Researcher: The target is bacterial ribosome-binding factor A: MPTQRMRQINSLLRDYFATAFMRLVELPPGVVVSVTKVHTTADLHYSTVFLSIVPDDQAGSTLQLIQKHTLDIIHDVVDHITFRSVPRFRFVLDDTERKAAQIERLLDSLPKIE

The starting minibinder is: NYELPKSPEEAKKLFVKEQVEMYKEEGGTEELAEAIFDAAIELAKENGESLEEGYNLAMYAMARYLN

Structure prediction before any mutation:
Amino acid sequence: MPTQRMRQINSLLRDYFATAFMRLVELPPGVVVSVTKVHTTADLHYSTVFLSIVPDDQAGSTLQLIQKHTLDIIHDVVDHITFRSVPRFRFVLDDTERKAAQIERLLDSLPKIE
Amino acid sequence: NYELPKSPEEAKKLFVKEQVEMYKEEGGTEELAEAIFDAAIELAKENGESLEEGYNLAMYAMARYLN
């Protein structure tokens, strides 16, 4: 379980990244970008920012657009948060709904672990 | 602004460390994380997907299994 401090950091990062995308990236009309979760390691070295982008047919190009602004976005976000060590960030598409069948097949294939 | 390790073995070590730390109170064990990572990488290979795509699939599967 993430600590309360880590949950607070992840929540702040989610909120600040959501705002930064809207402010710093000129999104195409009709495209909505949301941050679904932020997964930051406890040692603060790495943070993965999961994005939901709709509609699906614009998700790849919009992610590329966001990635072109990566340094500006990160700079804007980390200015709001006091880190002991600033994580390295990556932005990934949250494909959970699109990959749902794949995820279920994966879980069904697992050996018994109980 | 960071890249996952390019070696599947190093990526597995990172994945297991981080997922166990994240989910230990919810049943996230080393054995589970290893099994999920291996299955995810195999599926990614079957689909012609990258190591990073497999890593992300494994992260989704961990969350799904434990939630």

How does it sit?

Modeller: The binder's N-terminal loop runs along the target strand carrying Phe89. Its first helix lies by the target's His39, while its second and third cover the target helix bearing Ile103 and Leu106. All structures and binding changes here are computed predictions, not observations.

Researcher: Would aspartate in place of the binder's Glu18, with lysine in place of Asn56, tighten or loosen the grip?

Modeller: Tighten it greatly, the predictions say. Asp18 stays against the target's Thr41 and adds a hydrogen bond to His39. Lys56 gives up asparagine's bond to the target's Arg90, but reaches the Leu93 backbone and forms a salt bridge with Asp95. Either substitution could be responsible. This variant becomes the parent, the design we build on.

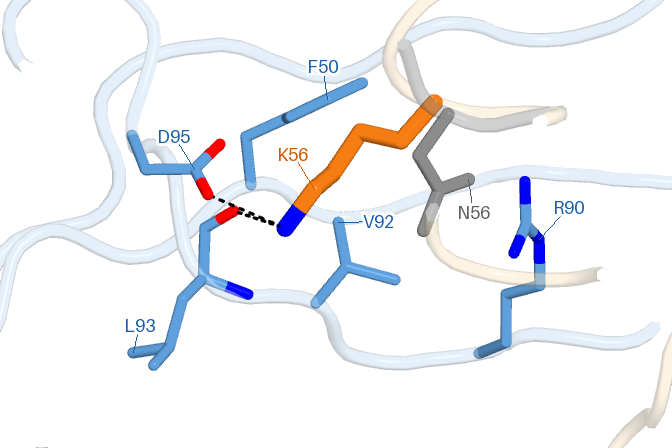
Lysine in place of Asn56 near the target's Leu93 and Asp95, with the old side chain gray, the new one orange and target residues blue. Only one of the repeated predictions is pictured each time, with dashes for its possible hydrogen bonds; the text goes by what most predictions agree on, which may be fewer bonds.

Researcher: In what direction, if any, would tryptophan in place of Tyr2 move binding?

Modeller: Upward, as modelled. Tryptophan keeps tyrosine's contacts with the target's Tyr46 and Arg88 through Arg90, and adds hydrogen bonds to the Ser47 and Arg88 backbones. Its larger ring probably fits this strand surface more fully. This is the new parent.

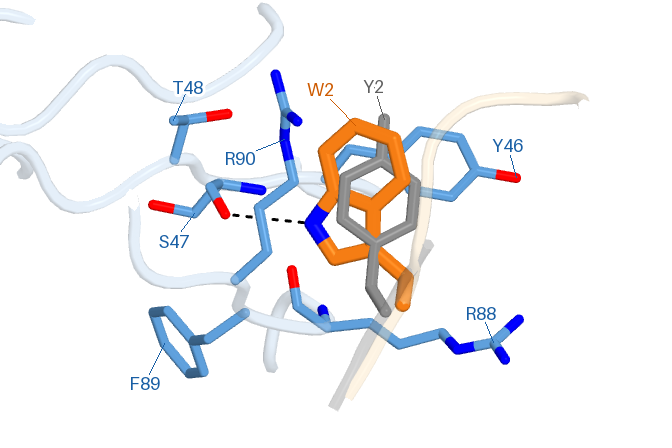
Tryptophan in place of Tyr2, beside the target's Tyr46, Ser47 and Arg88.

Researcher: Take leucine in place of Asn1, glutamine in place of Glu21, alanine in place of Glu52 and valine in place of Tyr55. Do they reduce binding?

Modeller: Yes, the predicted drop is large. Asn1 hydrogen-bonds to the target's Phe89 backbone, whereas leucine loses that hold and shifts to Thr70. Ala52 cannot keep the salt bridge to the target's Arg90, and little changes at the other two positions. Both losses may matter.

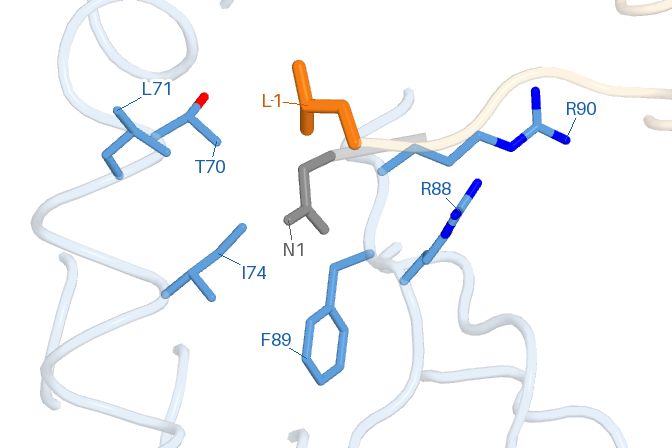
Leucine in place of Asn1, near the target's Thr70 and Phe89.

Researcher: Is binding worse or better with just isoleucine in place of Asn1?

Modeller: Worse, by prediction. Isoleucine settles against the target's Thr70 and Leu71, abandoning Ile74, Arg88 and the bonds to Phe89. Hydrophobic contact apparently cannot replace an amide that pins the binder's tip to the strand.

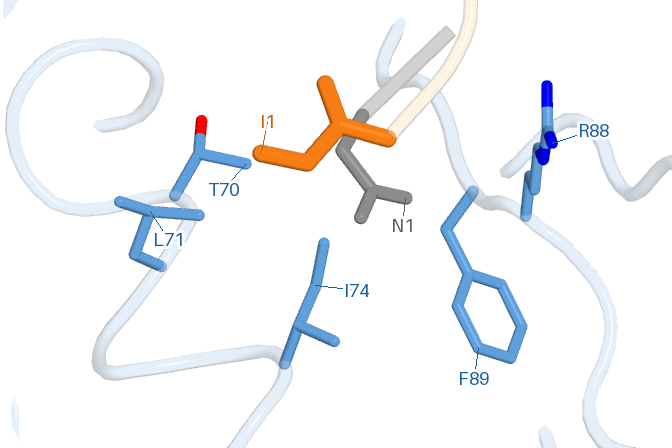
Isoleucine in place of Asn1, near the target's Thr70, Leu71 and Phe89.

Researcher: Would the grip tighten or loosen with glutamine in place of Asn1, phenylalanine in place of Trp2, glutamate in place of Leu14 and glutamate in place of Asp18?

Modeller: It is expected to loosen sharply. Gln1 finds no lasting partner, Phe2 loses tryptophan's hydrogen bonds, and Glu14 leaves the target's Tyr46. Glu18 still bonds to the target's His39 but leaves Thr41. The loop's lost anchoring is a likely cause, though it is not isolated.

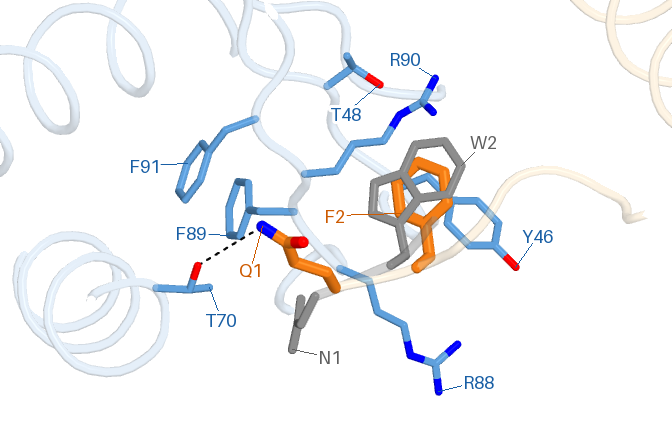
Phenylalanine in place of Trp2 and glutamine in place of Asn1, by the target's Tyr46 and Phe89.

Researcher: Which way, if any, does binding move with threonine in place of Asn1 and glutamate in place of Leu4?

Modeller: Steeply downward in the predictions. Thr1 only grazes the target's Arg88, and Glu4 loses leucine's contact with Arg90 despite their opposite charges. Even the binder's unchanged Trp2 loses its backbone pairing with the target's Phe89, suggesting that the loop holds as a unit.

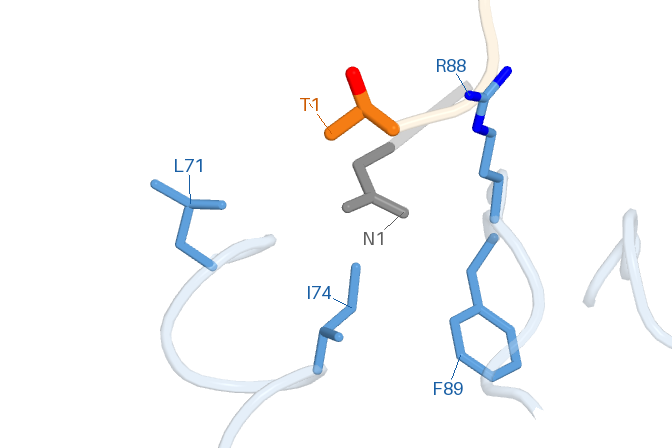
Threonine in place of Asn1, near the target's Arg88 and Phe89.

Researcher: Is binding reduced by glutamate in place of Gln19, glycine in place of Ala39, methionine in place of Leu43 and alanine in place of Tyr60?

Modeller: Yes, heavily, as computed. Tyr60 lies against the target's Thr96, Lys99 and Ile103 and hydrogen-bonds to Asp95; alanine keeps only Ile103. Gly39 nearly loses the target's Leu106, Met43 adds Arg105, and Glu19 stays marginal. Removing the ring is my main suspect, though glycine may also unsettle its helix.

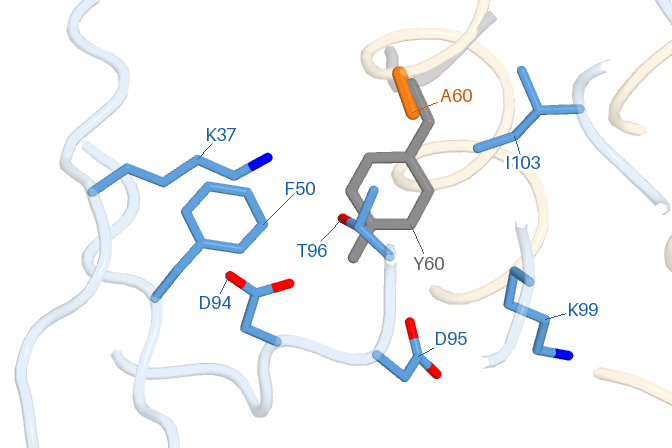
Alanine in place of Tyr60, near the target's Asp95, Lys99 and Ile103.

Researcher: Is binding worse or better with glutamine in place of both Asn1 and Met59, and phenylalanine in place of both Trp2 and Leu4?

Modeller: Much worse, the model predicts. Gln1 merely brushes the target, and Phe2 keeps ring contacts without the hydrogen bonds. Phe4 still meets the target's Arg90, while Gln59 trades His39 and Phe50 for a bond to that arginine. Blame cannot be divided, but the loop again loses its backbone bonds.

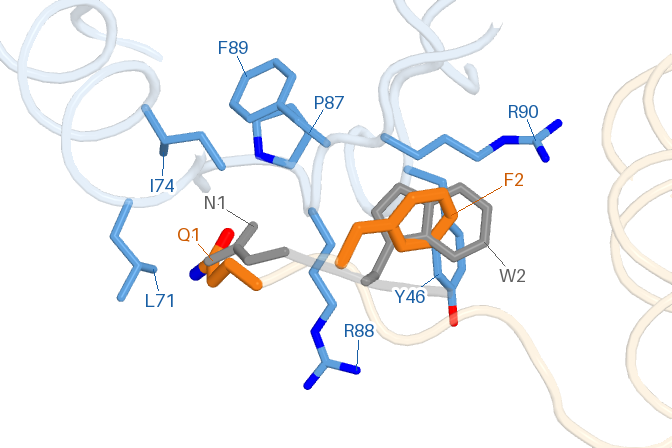
Phenylalanine in place of Trp2 and glutamine in place of Asn1, along the target's Arg88, Phe89 and Arg90.

Researcher: Would glutamine in place of Glu31 tighten or loosen the grip?

Modeller: Neither, likely, going by the predictions. Contact with the target's Ile113 fades, but that residue sits on a tail at the interface's edge and probably contributes little. The parent stays.

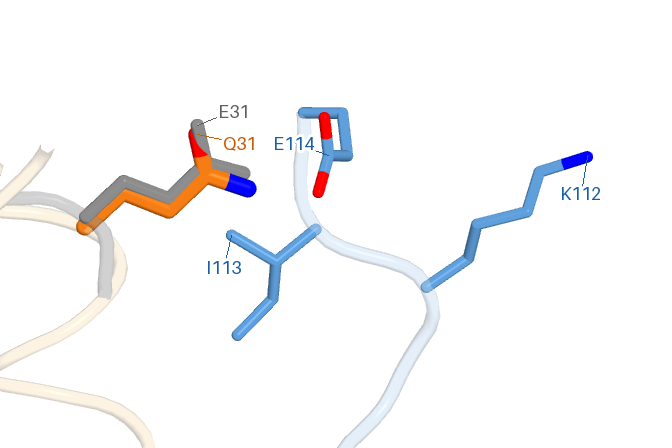
Glutamine in place of Glu31, near the target's Ile113.

Researcher: Where does binding go with aspartate in place of Glu21, glutamine in place of Met22, tyrosine in place of Glu25 and lysine in place of Ala39?

Modeller: Upward, the model says. Gln22 keeps methionine's contact with the target's His39 and adds a hydrogen bond to the Thr40 backbone. Lys39 extends over the target's Leu106 to Ser109. Asp21 draws back from the target's Ala42, and position 25 has no steady partner before or after. Gln22 and Lys39 are plausible contributors, and all four substitutions enter the parent.

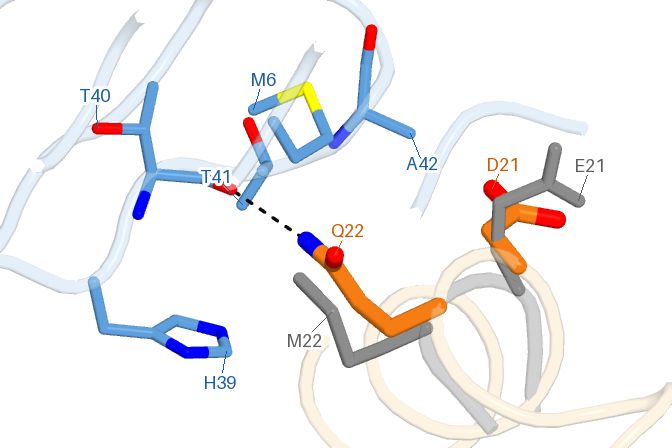
Glutamine in place of Met22 and aspartate in place of Glu21, by the target's His39, Thr40 and Ala42.

Researcher: Does methionine in place of Leu43, alone, reduce binding?

Modeller: No, predicted binding holds. Methionine keeps the target's Leu106 and also reaches Gln102 and Arg105, without evident benefit. It is not kept, but it probably did not cause the earlier drop with Ala60.

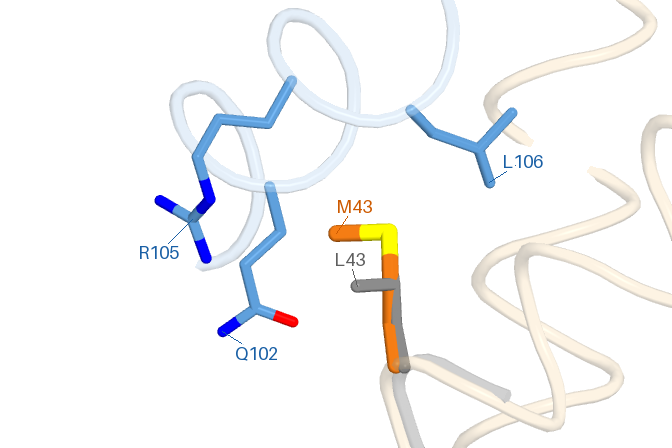
Methionine in place of Leu43, beside the target's Gln102, Arg105 and Leu106.

Researcher: Is binding worse or better with isoleucine in place of Ala35?

Modeller: Neither; it is computed to be about unchanged. Isoleucine rests on the target's Pro111 and Ile113, which alanine only skims, but the binder's Leu32 loses Ile113. One contact may simply replace another, and Ala35 stays.

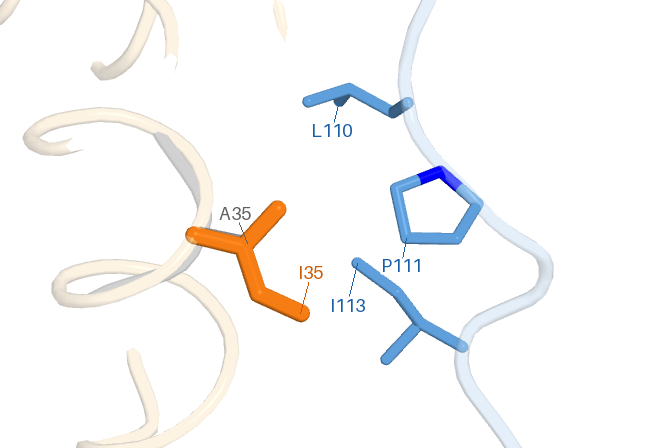
Isoleucine in place of Ala35, by the target's Pro111 and Ile113.

Researcher: Would alanine in place of Glu31 tighten or loosen the grip?

Modeller: Probably neither, as modelled. Like glutamine, alanine hardly reaches the target's Ile113, so neither charge nor length seems important here. The parent is unchanged.

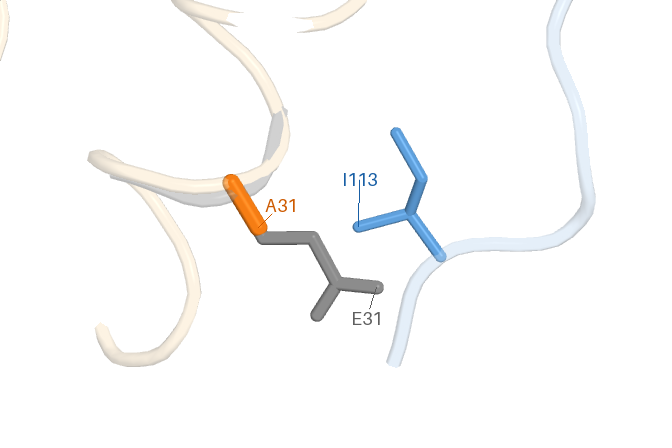
Alanine in place of Glu31, near the target's Ile113.

Researcher: In what direction, if any, would glutamate in place of Tyr65 move binding?

Modeller: No direction; the prediction stays put. Glutamate keeps the target's Leu107 and loses Leu110. Tyr65 is retained, but its ring seems dispensable, perhaps because it lies at the rim.

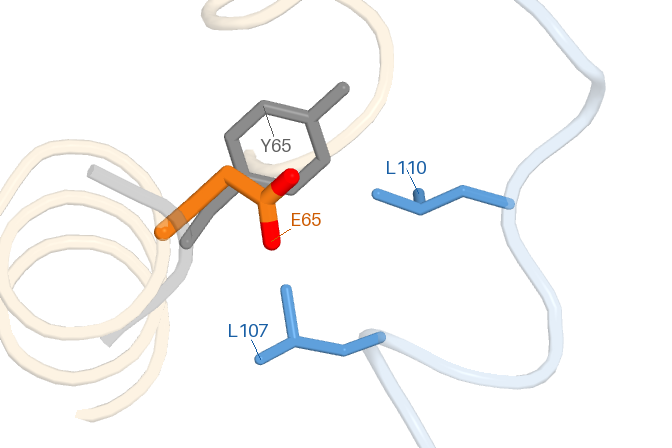
Glutamate in place of Tyr65, by the target's Leu107 and Leu110.

Researcher: Does binding fall with leucine in place of both Gln22 and Tyr25, histidine in place of Lys39 and isoleucine in place of Ala61?

Modeller: Yes, it is predicted to fall. Leu22 gives up the target's His39 and the Thr40 bond for Pro2, His39 of the binder loses the target's Ser109, and Leu25 remains unengaged. Ile61 adds the target's Ile103 and Leu107, but the binder's Ile36 and Tyr60 each lose contact. The missing hydrogen bond or crowding could explain it.

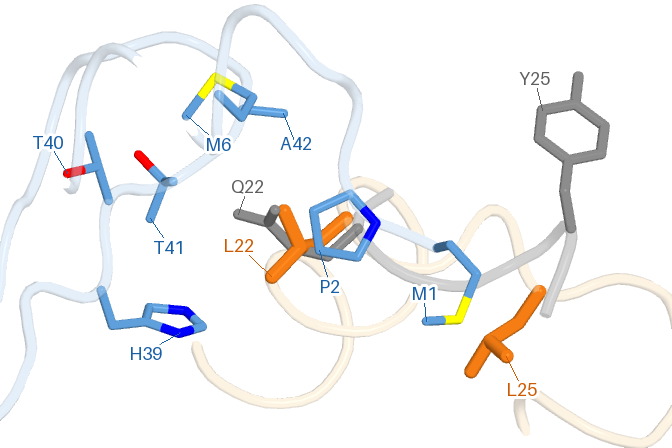
Leucine in place of Gln22 and Tyr25, near the target's Pro2, His39 and Thr40.

Researcher: Is binding worse or better with alanine in place of Leu43?

Modeller: Neither, by prediction. Alanine loses the target's Leu106, which other binder residues still cover. With methionine also neutral, the position looks permissive. Leu43 stays.

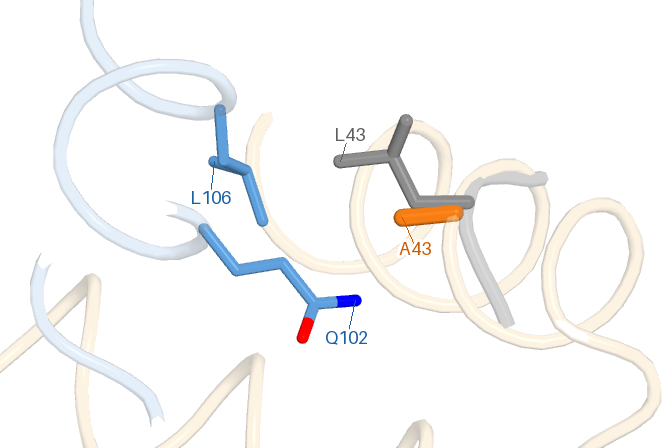
Alanine in place of Leu43, near the target's Gln102 and Leu106.

Researcher: Would the grip tighten or loosen with valine in place of Glu31, arginine in place of Lys39, leucine in place of Met59 and glutamine in place of Arg64?

Modeller: Neither, as far as the model can tell. Arg39 hydrogen-bonds to the target's Ser109 but approaches the like-charged Arg105. Val31 slips from the target's Ile113, Leu59 loses Phe50, and Gln64 forfeits the Glu104 salt bridge while keeping Ile103 and Leu107. These effects may be small or may cancel, and the parent stands.

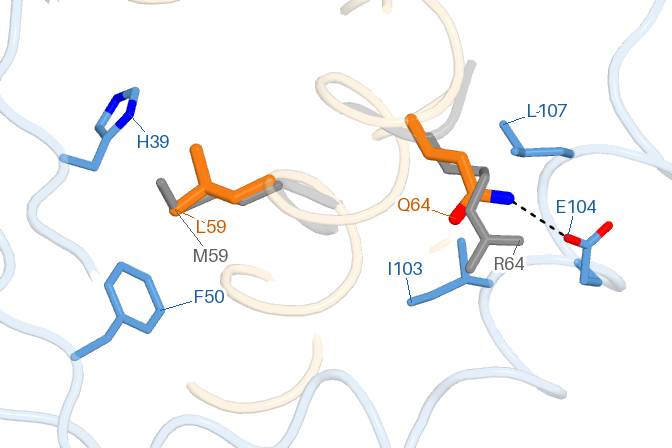
Glutamine in place of Arg64 and leucine in place of Met59, by the target's Phe50, Ile103 and Glu104.

Researcher: Which design comes out best?

Modeller: The parent carrying Trp2, Asp18, Asp21, Gln22, Tyr25, Lys39 and Lys56. It is predicted to bind far better than the start, with a confidently modelled interface.

Its sequence is: NWELPKSPEEAKKLFVKDQVDQYKYEGGTEELAEAIFDKAIELAKENGESLEEGYKLAMYAMARYLN

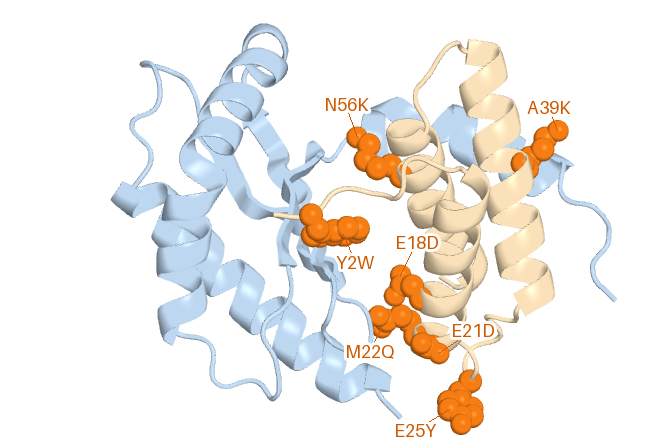
The final complex, with the target pale blue, the binder pale orange and side chains that differ from the start as orange spheres.

Researcher: What does this target want from a binder?

Modeller: The predictions favor a loop hydrogen-bonded along the target's Phe89 strand, with asparagine at binder position 1 and tryptophan at 2. Single substitutions support both choices.

Evidence from combined substitutions favors short, acidic Asp18 and polar Gln22 facing the target's His39 and Thr40. It also favors positive Lys56 and aromatic Tyr60 at the target's Asp95, and a long side chain such as Lys39 across its Leu106.

Binder positions 31, 35, 43 and 65 tolerate the changes tried, and extra contact there brings no predicted gain. Avoid replacing Asn1, shrinking Trp2 or Tyr60, or trading hydrogen bonds to the target's backbone for hydrophobic bulk.